Student: Which residue stands out at this site?

Tutor: A target leucine, lying between a tyrosine and a phenylalanine, with three of the starting antibody's side chains against it. The target is a DUF3791 domain-containing protein from Bacteroidales.

Student: Here is the target sequence: MSVQRKPDMQHLPPDIDRILLGGRIGIIANAIAGKLDIDSVRALELFYESETCKHLHDKTTGLYLFGDLYIAEEFLQELQKRQ

And the starting antibody Fv: VH: EVQLVQSGPELKKPGASVKVSCKASGYNFLVYRMNWVRQAPGQGLEWMGWIDTYSGTPTYADDFKGRFVFSLDTSVSTAYLQISSLKAEDTAVYYCERFDNPGNWGQGTLVTVSS VL: DIQVTQSPSSLSASVGDRVTITCITSTDVAKRLNWYQQKPGKVPKLLISGASTLQPGVPSRFSGSGSGTDFTLTISSLQPEDVATYYCLQIYDYVLTFGQGTKVEIK

Predicted complex (target, then binder):
Amino acid sequence: MSVQRKPDMQHLPPDIDRILLGGRIGIIANAIAGKLDIDSVRALELFYESETCKHLHDKTTGLYLFGDLYIAEEFLQELQKRQ
Amino acid sequence: EVQLVQSGPELKKPGASVKVSCKASGYNFLVYRMNWVRQAPGQGLEWMGWIDTYSGTPTYADDFKGRFVFSLDTSVSTAYLQISSLKAEDTAVYYCERFDNPGNWGQGTLVTVSS
Amino acid sequence: DIQVTQSPSSLSASVGDRVTITCITSTDVAKRLNWYQQKPGKVPKLLISGASTLQPGVPSRFSGSGSGTDFTLTISSLQPEDVATYYCLQIYDYVLTFGQGTKVEIK
């Protein structure tokens, strides 16, 4: 019987990056809602469907290292390009 | 045109507190995170953490969780670093740095902690 | 935290020599690594962003390469004004990490 004293994948706390990113998305969606003058839930839905959100979750892009308002503005530029 | 201007040097005794300011100009303060970096005399650069200037949410590196507090006054585009219960090993130059390209640095603030 | 090991810790070279500084990260950071120069008594200055992008105003003798875990800063022909300490910074993870620095001297 091998009992590990150190954390393993099953006993580790949630990834702090994902917890913090979840909170950021709420803030970003509220900024988007304010700028578009729409409901926050609708802004959140639009953001989740976006390439900006995809890039935010992709650490190789580096987007998640930028401020929340920067990311909201990136989304707004993406939205303007969609017909 | 982007400038980060920090407050002047500080001489403090152990146990005191210090608050370093970093006033930003030439860009939209709310769009970019503000980083804090420490350099003890003769030592390398240490990333202390950052603060999101829109949300006010700080993130600290492990060694800086506790006595170090980042804060903002967005009405004057200023970020602050407060260090409480100062120790001799807190003697260092403290830089603010705007995260992203091109990487604008403040001029640094020397904090000296001695008896 | 991602560990960043920079080598060598110091070097001394002649004017005109090719200088190579290496950073190795403990995990894959893609191209998310910056290089900084700090001349004596000065604030740090960004030289190279994203492993290989030379910043405006930086002399072309500076170059960066690498991806993943192995990164290199090269000075093709060392000049007297290049005397400085050079740092890499991984900008991939939630917690950013500087390398320990490489002090470059002439002679």

Tutor: That leucine is L65. HC and LC mark the antibody's heavy and light chains, and numbering is sequential along each chain. The structures are computed, and each effect comes from a model's rating of the interface, not from measurement.

Student: What does HC Y32D + LC Y94H do?

Tutor: It scores far below the start. HC Y32 lies against target Y70, and LC Y94 against target D17, L20 and Y64. The mutant has no reliable pose. More polar side chains may suit these largely hydrophobic patches poorly, but either swap could be responsible.

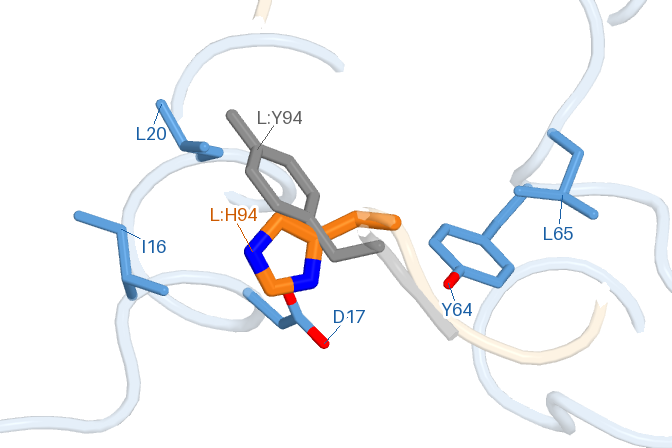
LC Y94H overlaid on the earlier pose near target D17, L20 and Y64, with the old side chain gray, the new orange and the target blue. Dashes in these pictures mark polar contacts in a single prediction; the description keeps to bonds found in a majority of the models.

Student: And HC S55V?

Tutor: Binding is predicted to weaken sharply. This CDR-H2 serine rests on target I27. Valine might seem a natural partner for isoleucine, yet the model cannot place the mutant with confidence. Perhaps a branched side chain lacks room.

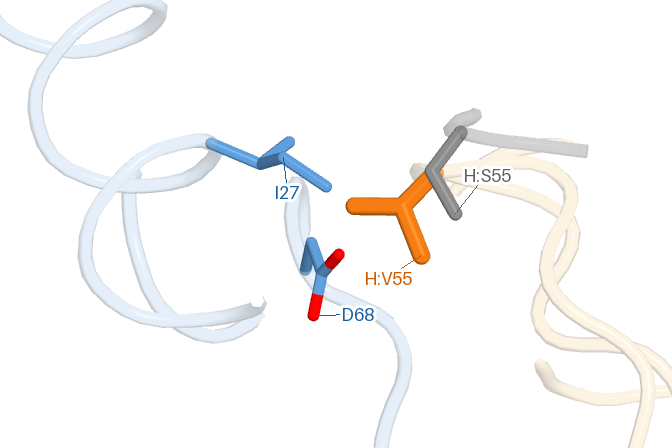
HC S55V overlaid on the earlier pose beside target I27 and D68.

Student: How about LC A30P + R32S?

Tutor: It is more likely to bind, by the model, and becomes the best design so far. Proline keeps alanine's contact with target T60. The arginine lay against target T60 and G62, whereas serine only grazes K59 and T60. LC I91 gains target L65, while HC D100 loosens from target F66. A stiffer CDR-L1 or less positive charge near K59 could explain the gain.

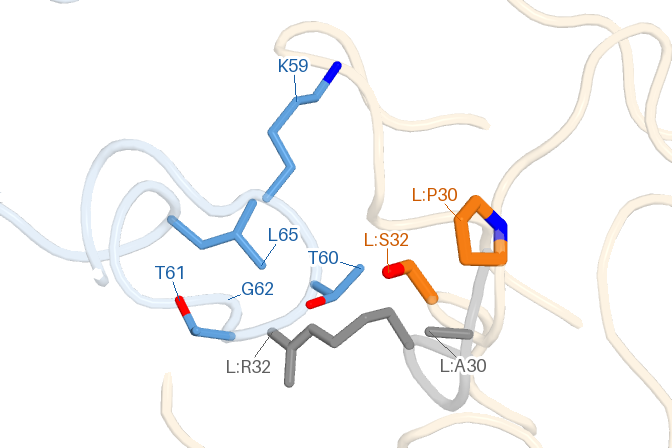
LC A30P + R32S near target K59, T60 and G62.

Student: Building on that, HC D100E + LC Y94L?

Tutor: That mutant scores below the best design so far. Glutamate reaches target F66, which aspartate only brushes, but leucine holds just target Y64, where tyrosine also covers L20. The lost coverage may outweigh the gain.

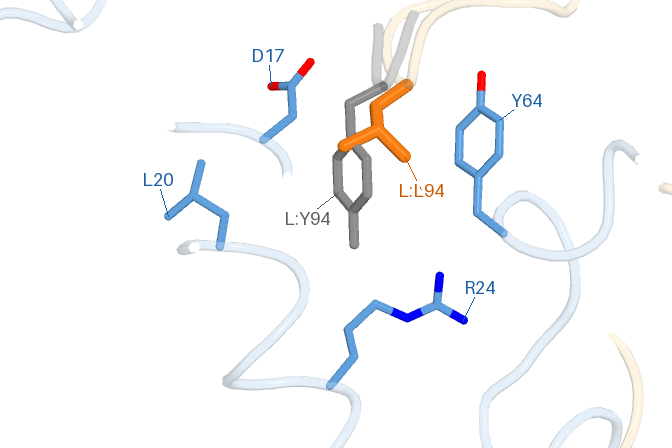
LC Y94L near target L20 and Y64.

Student: What about HC D52Y + LC D93G?

Tutor: It is far less likely to bind, by the model, and has no trustworthy pose. HC D52 hydrogen-bonds to the backbone of target D68, and LC D93 bonds through its own backbone to target Y64. Both sit near negative target residues, but any relief of repulsion seems outweighed, perhaps by tyrosine's bulk or glycine's flexibility.

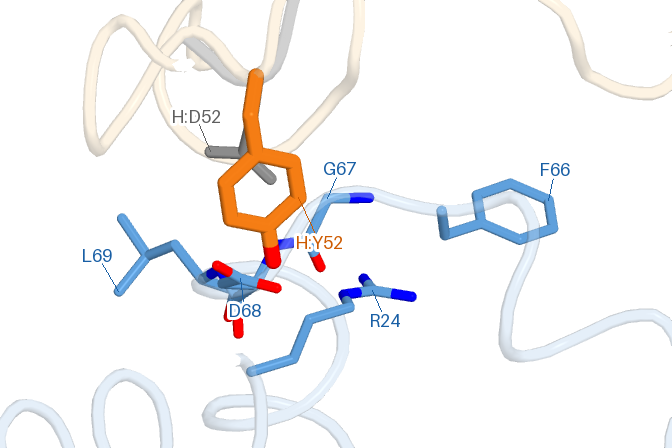
HC D52Y overlaid on the earlier pose near target G67 and D68.

Student: HC Y32N + F99W?

Tutor: This pair is predicted to strengthen binding and is carried forward. Tryptophan covers target L65 and F66 as phenylalanine did, while asparagine only skims target Y70. HC R33 gains a hydrogen bond to target L65's backbone. Meanwhile LC I91 loses target L65, LC D93 its bond to target Y64, and LC Y94 target L20. The larger ring may cover the hydrophobic pair better, though neither swap is tested alone.

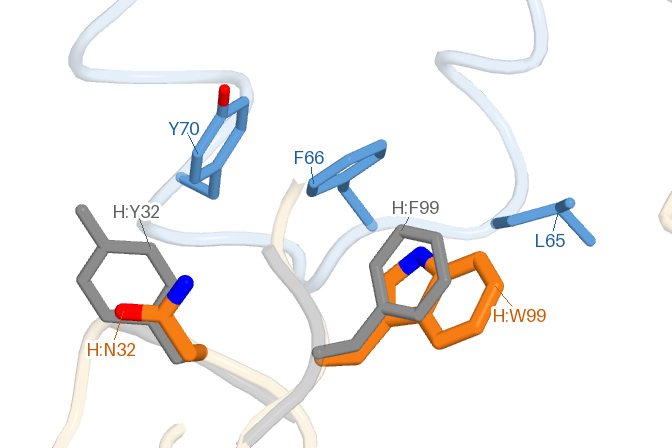
HC Y32N + F99W near target L65, F66 and Y70, with the old binder laid onto the new pose.

Student: What happens with HC W99L + LC S32G?

Tutor: It scores far below the new best, with no dependable pose. Leucine offers target L65 and F66 less surface than tryptophan, and glycine may loosen CDR-L1 beside target K59 and T60. Either could matter.

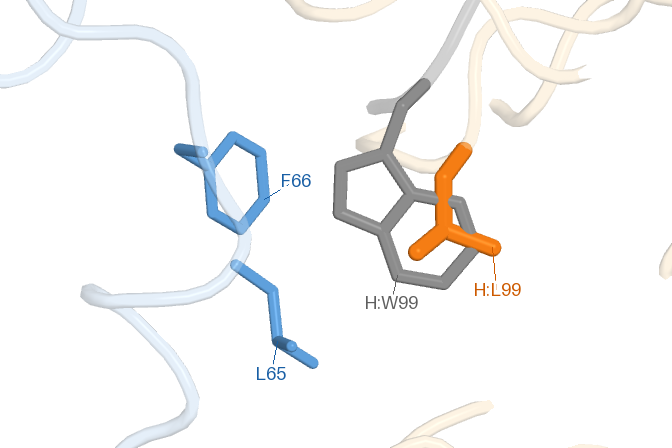
HC W99L overlaid on the earlier pose by target L65 and F66.

Student: And HC D100S alone?

Tutor: The model makes it less likely to bind. This CDR-H3 aspartate lightly touches target F66 and Y70, and serine keeps only the touch on F66. Such faint contacts don't really explain the drop.

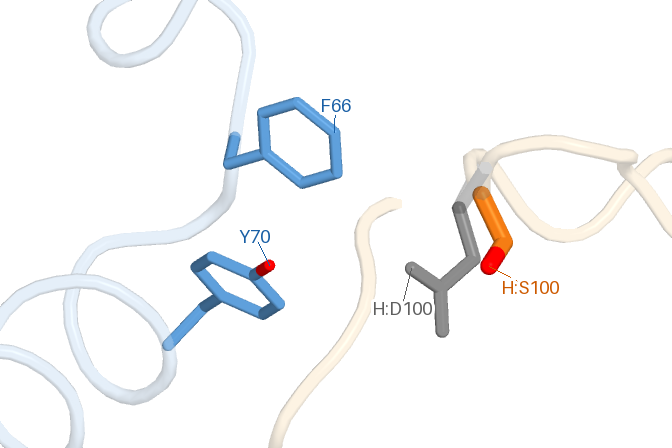
HC D100S near target F66 and Y70.

Student: HC L30D + LC Y94I?

Tutor: A large weakening of binding is predicted, and the pose is uncertain. Aspartate puts charge where HC L30 grazes hydrophobic target L69, and isoleucine removes the ring resting on target Y64. Each replacement of LC Y94 has scored lower, but always alongside another swap.

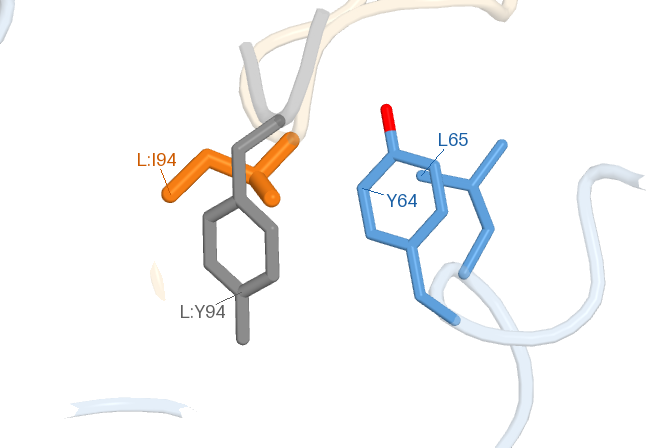
LC Y94I overlaid on the earlier pose by target Y64 and L65.

Student: What of HC L30F + D52E?

Tutor: It falls far below the best design so far, without a credible pose. Phenylalanine adds bulk near target L69. Glutamate keeps aspartate's charge but is longer, which could spoil the hydrogen bond to target D68's backbone.

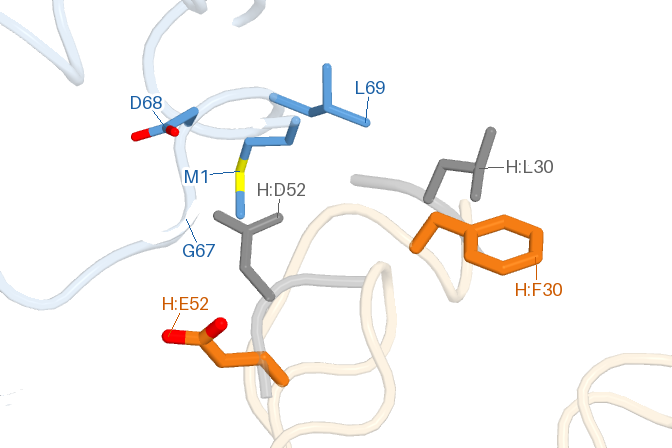
HC L30F + D52E near target G67, D68 and L69.

Student: And HC R33K + Y54R?

Tutor: By the model, it is much less likely to bind, and its placement is unreliable. HC R33 lies along target L65, F66 and G67, close to target R24, and lysine retains that like charge. HC Y54 covers target I27, A31 and L69, a nonpolar patch probably ill suited to arginine.

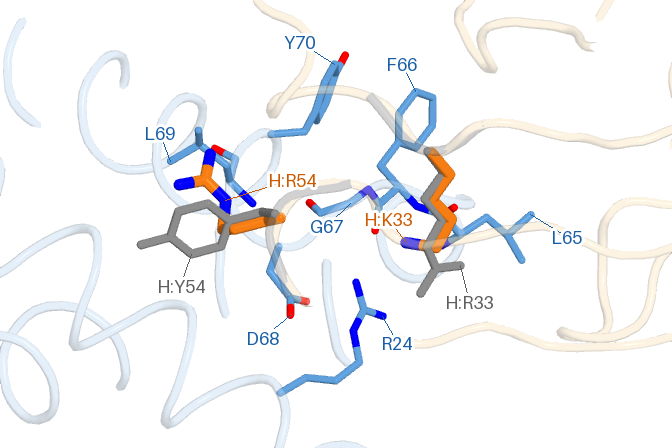
HC R33K + Y54R overlaid on the earlier pose near target R24, L65 and L69.

Student: How does HC R33Q + W99G fare?

Tutor: It scores far lower, and no pose is convincing. Glutamine removes the charge near target R24, but glycine strips away the whole ring covering target L65 and F66. That loss could mask anything glutamine offers.

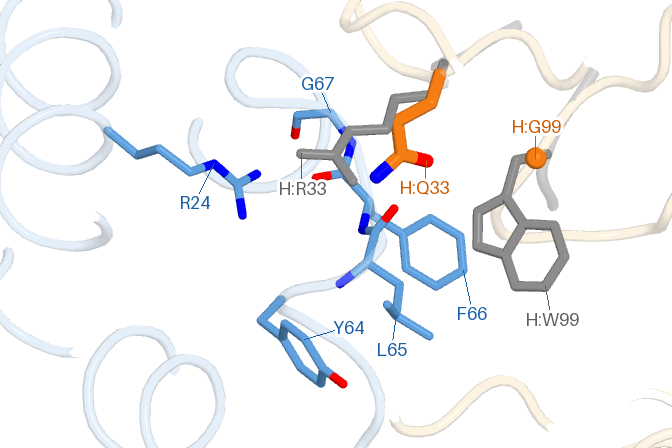
HC R33Q + W99G overlaid on the earlier pose near target R24, L65 and F66.

Student: What about HC R33N?

Tutor: It scores above the best design so far and takes its place. Asparagine gives up arginine's packing but keeps the hydrogen bond to target L65's backbone, with no positive charge facing target R24. LC I91 gains a backbone bond to target Y64 and contact with L65, and LC Y92 settles on target T60. A short, neutral side chain plausibly lets the light chain seat better.

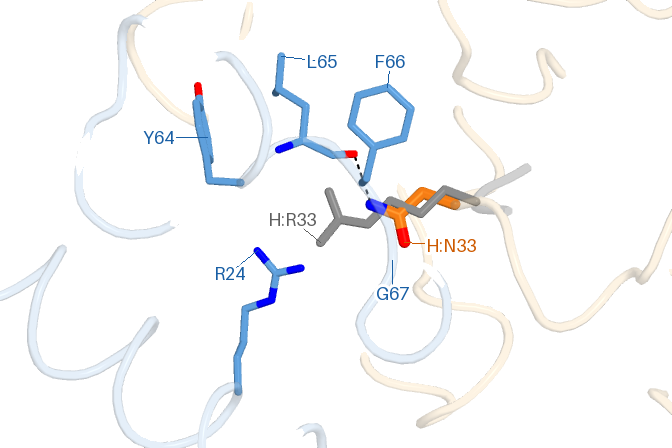
HC R33N near target R24, Y64 and L65.

Student: From there, HC D52H?

Tutor: The swap is predicted to weaken binding greatly. Histidine leans on target R24, abandoning aspartate's contacts with G67 and D68, including the backbone bond. HC S55 loses target I27, and LC I91 loses target Y64 and L65. With the tyrosine and glutamate mutants, this suggests that aspartate's compact fit matters more than its charge conflict with D68.

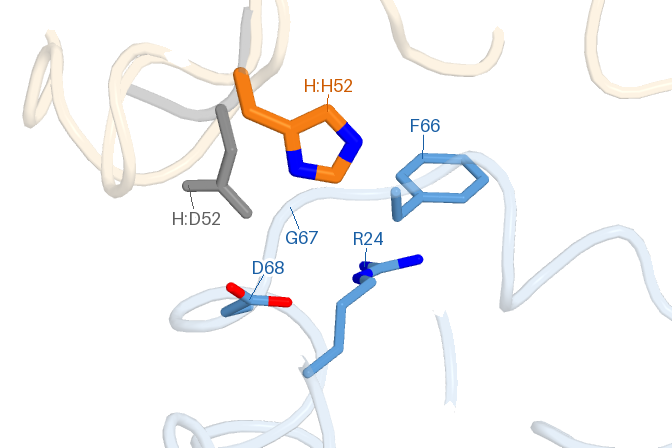
HC D52H near target R24, G67 and D68.

Student: HC Y54W + LC S32A?

Tutor: Binding is less likely, by the model. Tryptophan keeps target A31 and L69 but misses I27, and alanine loses serine's light touch on target K59 and T60. HC D52 no longer rests against target D68, and LC I91 again loses both partners. The bigger ring may shift the fit, though alanine could contribute.

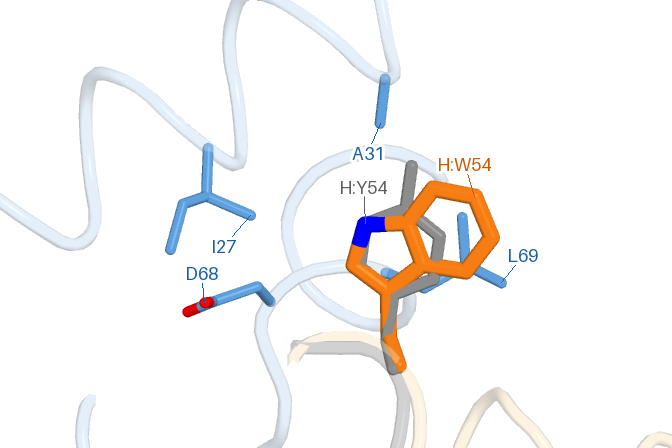
HC Y54W near target I27, A31 and L69.

Student: And LC I91F?

Tutor: It scores below the best design so far. Phenylalanine keeps isoleucine's backbone bond to target Y64 and its contact with L65, and HC N33 gains a bond to target G67's backbone. However, LC L96 loses target L65, so the ring may crowd out a useful neighbour.

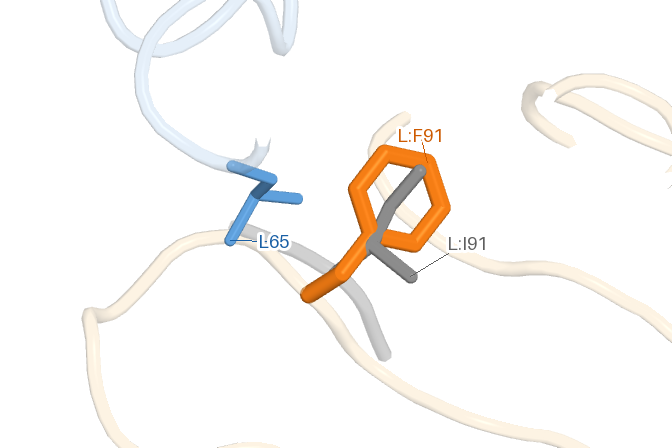
LC I91F beside target L65.

Student: Which design is best overall?

Tutor: The one carrying HC Y32N + R33N + F99W and LC A30P + R32S. It scores far above the start, with a confidently predicted interface.

Its sequence is: VH: EVQLVQSGPELKKPGASVKVSCKASGYNFLVNNMNWVRQAPGQGLEWMGWIDTYSGTPTYADDFKGRFVFSLDTSVSTAYLQISSLKAEDTAVYYCERWDNPGNWGQGTLVTVSS VL: DIQVTQSPSSLSASVGDRVTITCITSTDVPKSLNWYQQKPGKVPKLLISGASTLQPGVPSRFSGSGSGTDFTLTISSLQPEDVATYYCLQIYDYVLTFGQGTKVEIK

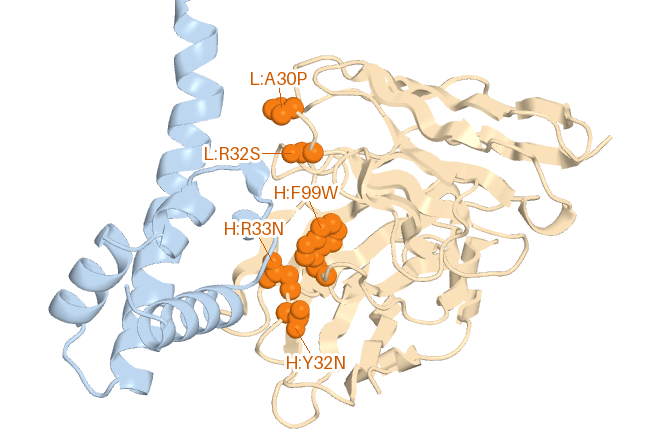
The final complex, with the target pale blue, the binder pale orange and side chains that differ from the start as orange spheres.

Student: So what does this target want from a binder?

Tutor: The predictions favor a hydrophobic surround for target L65, made of HC W50, HC W99, LC I91 and LC L96, with the large ring at HC 99 also covering target F66. They favor short polar side chains bonding to the target backbone: HC N33 to L65 and HC D52 to D68.

On one flank, keep HC Y54 over target I27, A31 and L69, with small HC S55 beside it. On the other, keep LC Y94 against target I16, L20 and Y64, the CDR-L3 backbone bonds to Y64, and LC D93's salt bridge to target K59. LC P30 and S32, tested only together, suit the edge by target T60.

Avoid positive charge at HC 33 near target R24, and extra bulk at HC 52, HC 55 or LC 91. Shrinking HC 99 or replacing HC Y54 or LC Y94 also looks unfavorable, though that evidence comes only from paired swaps.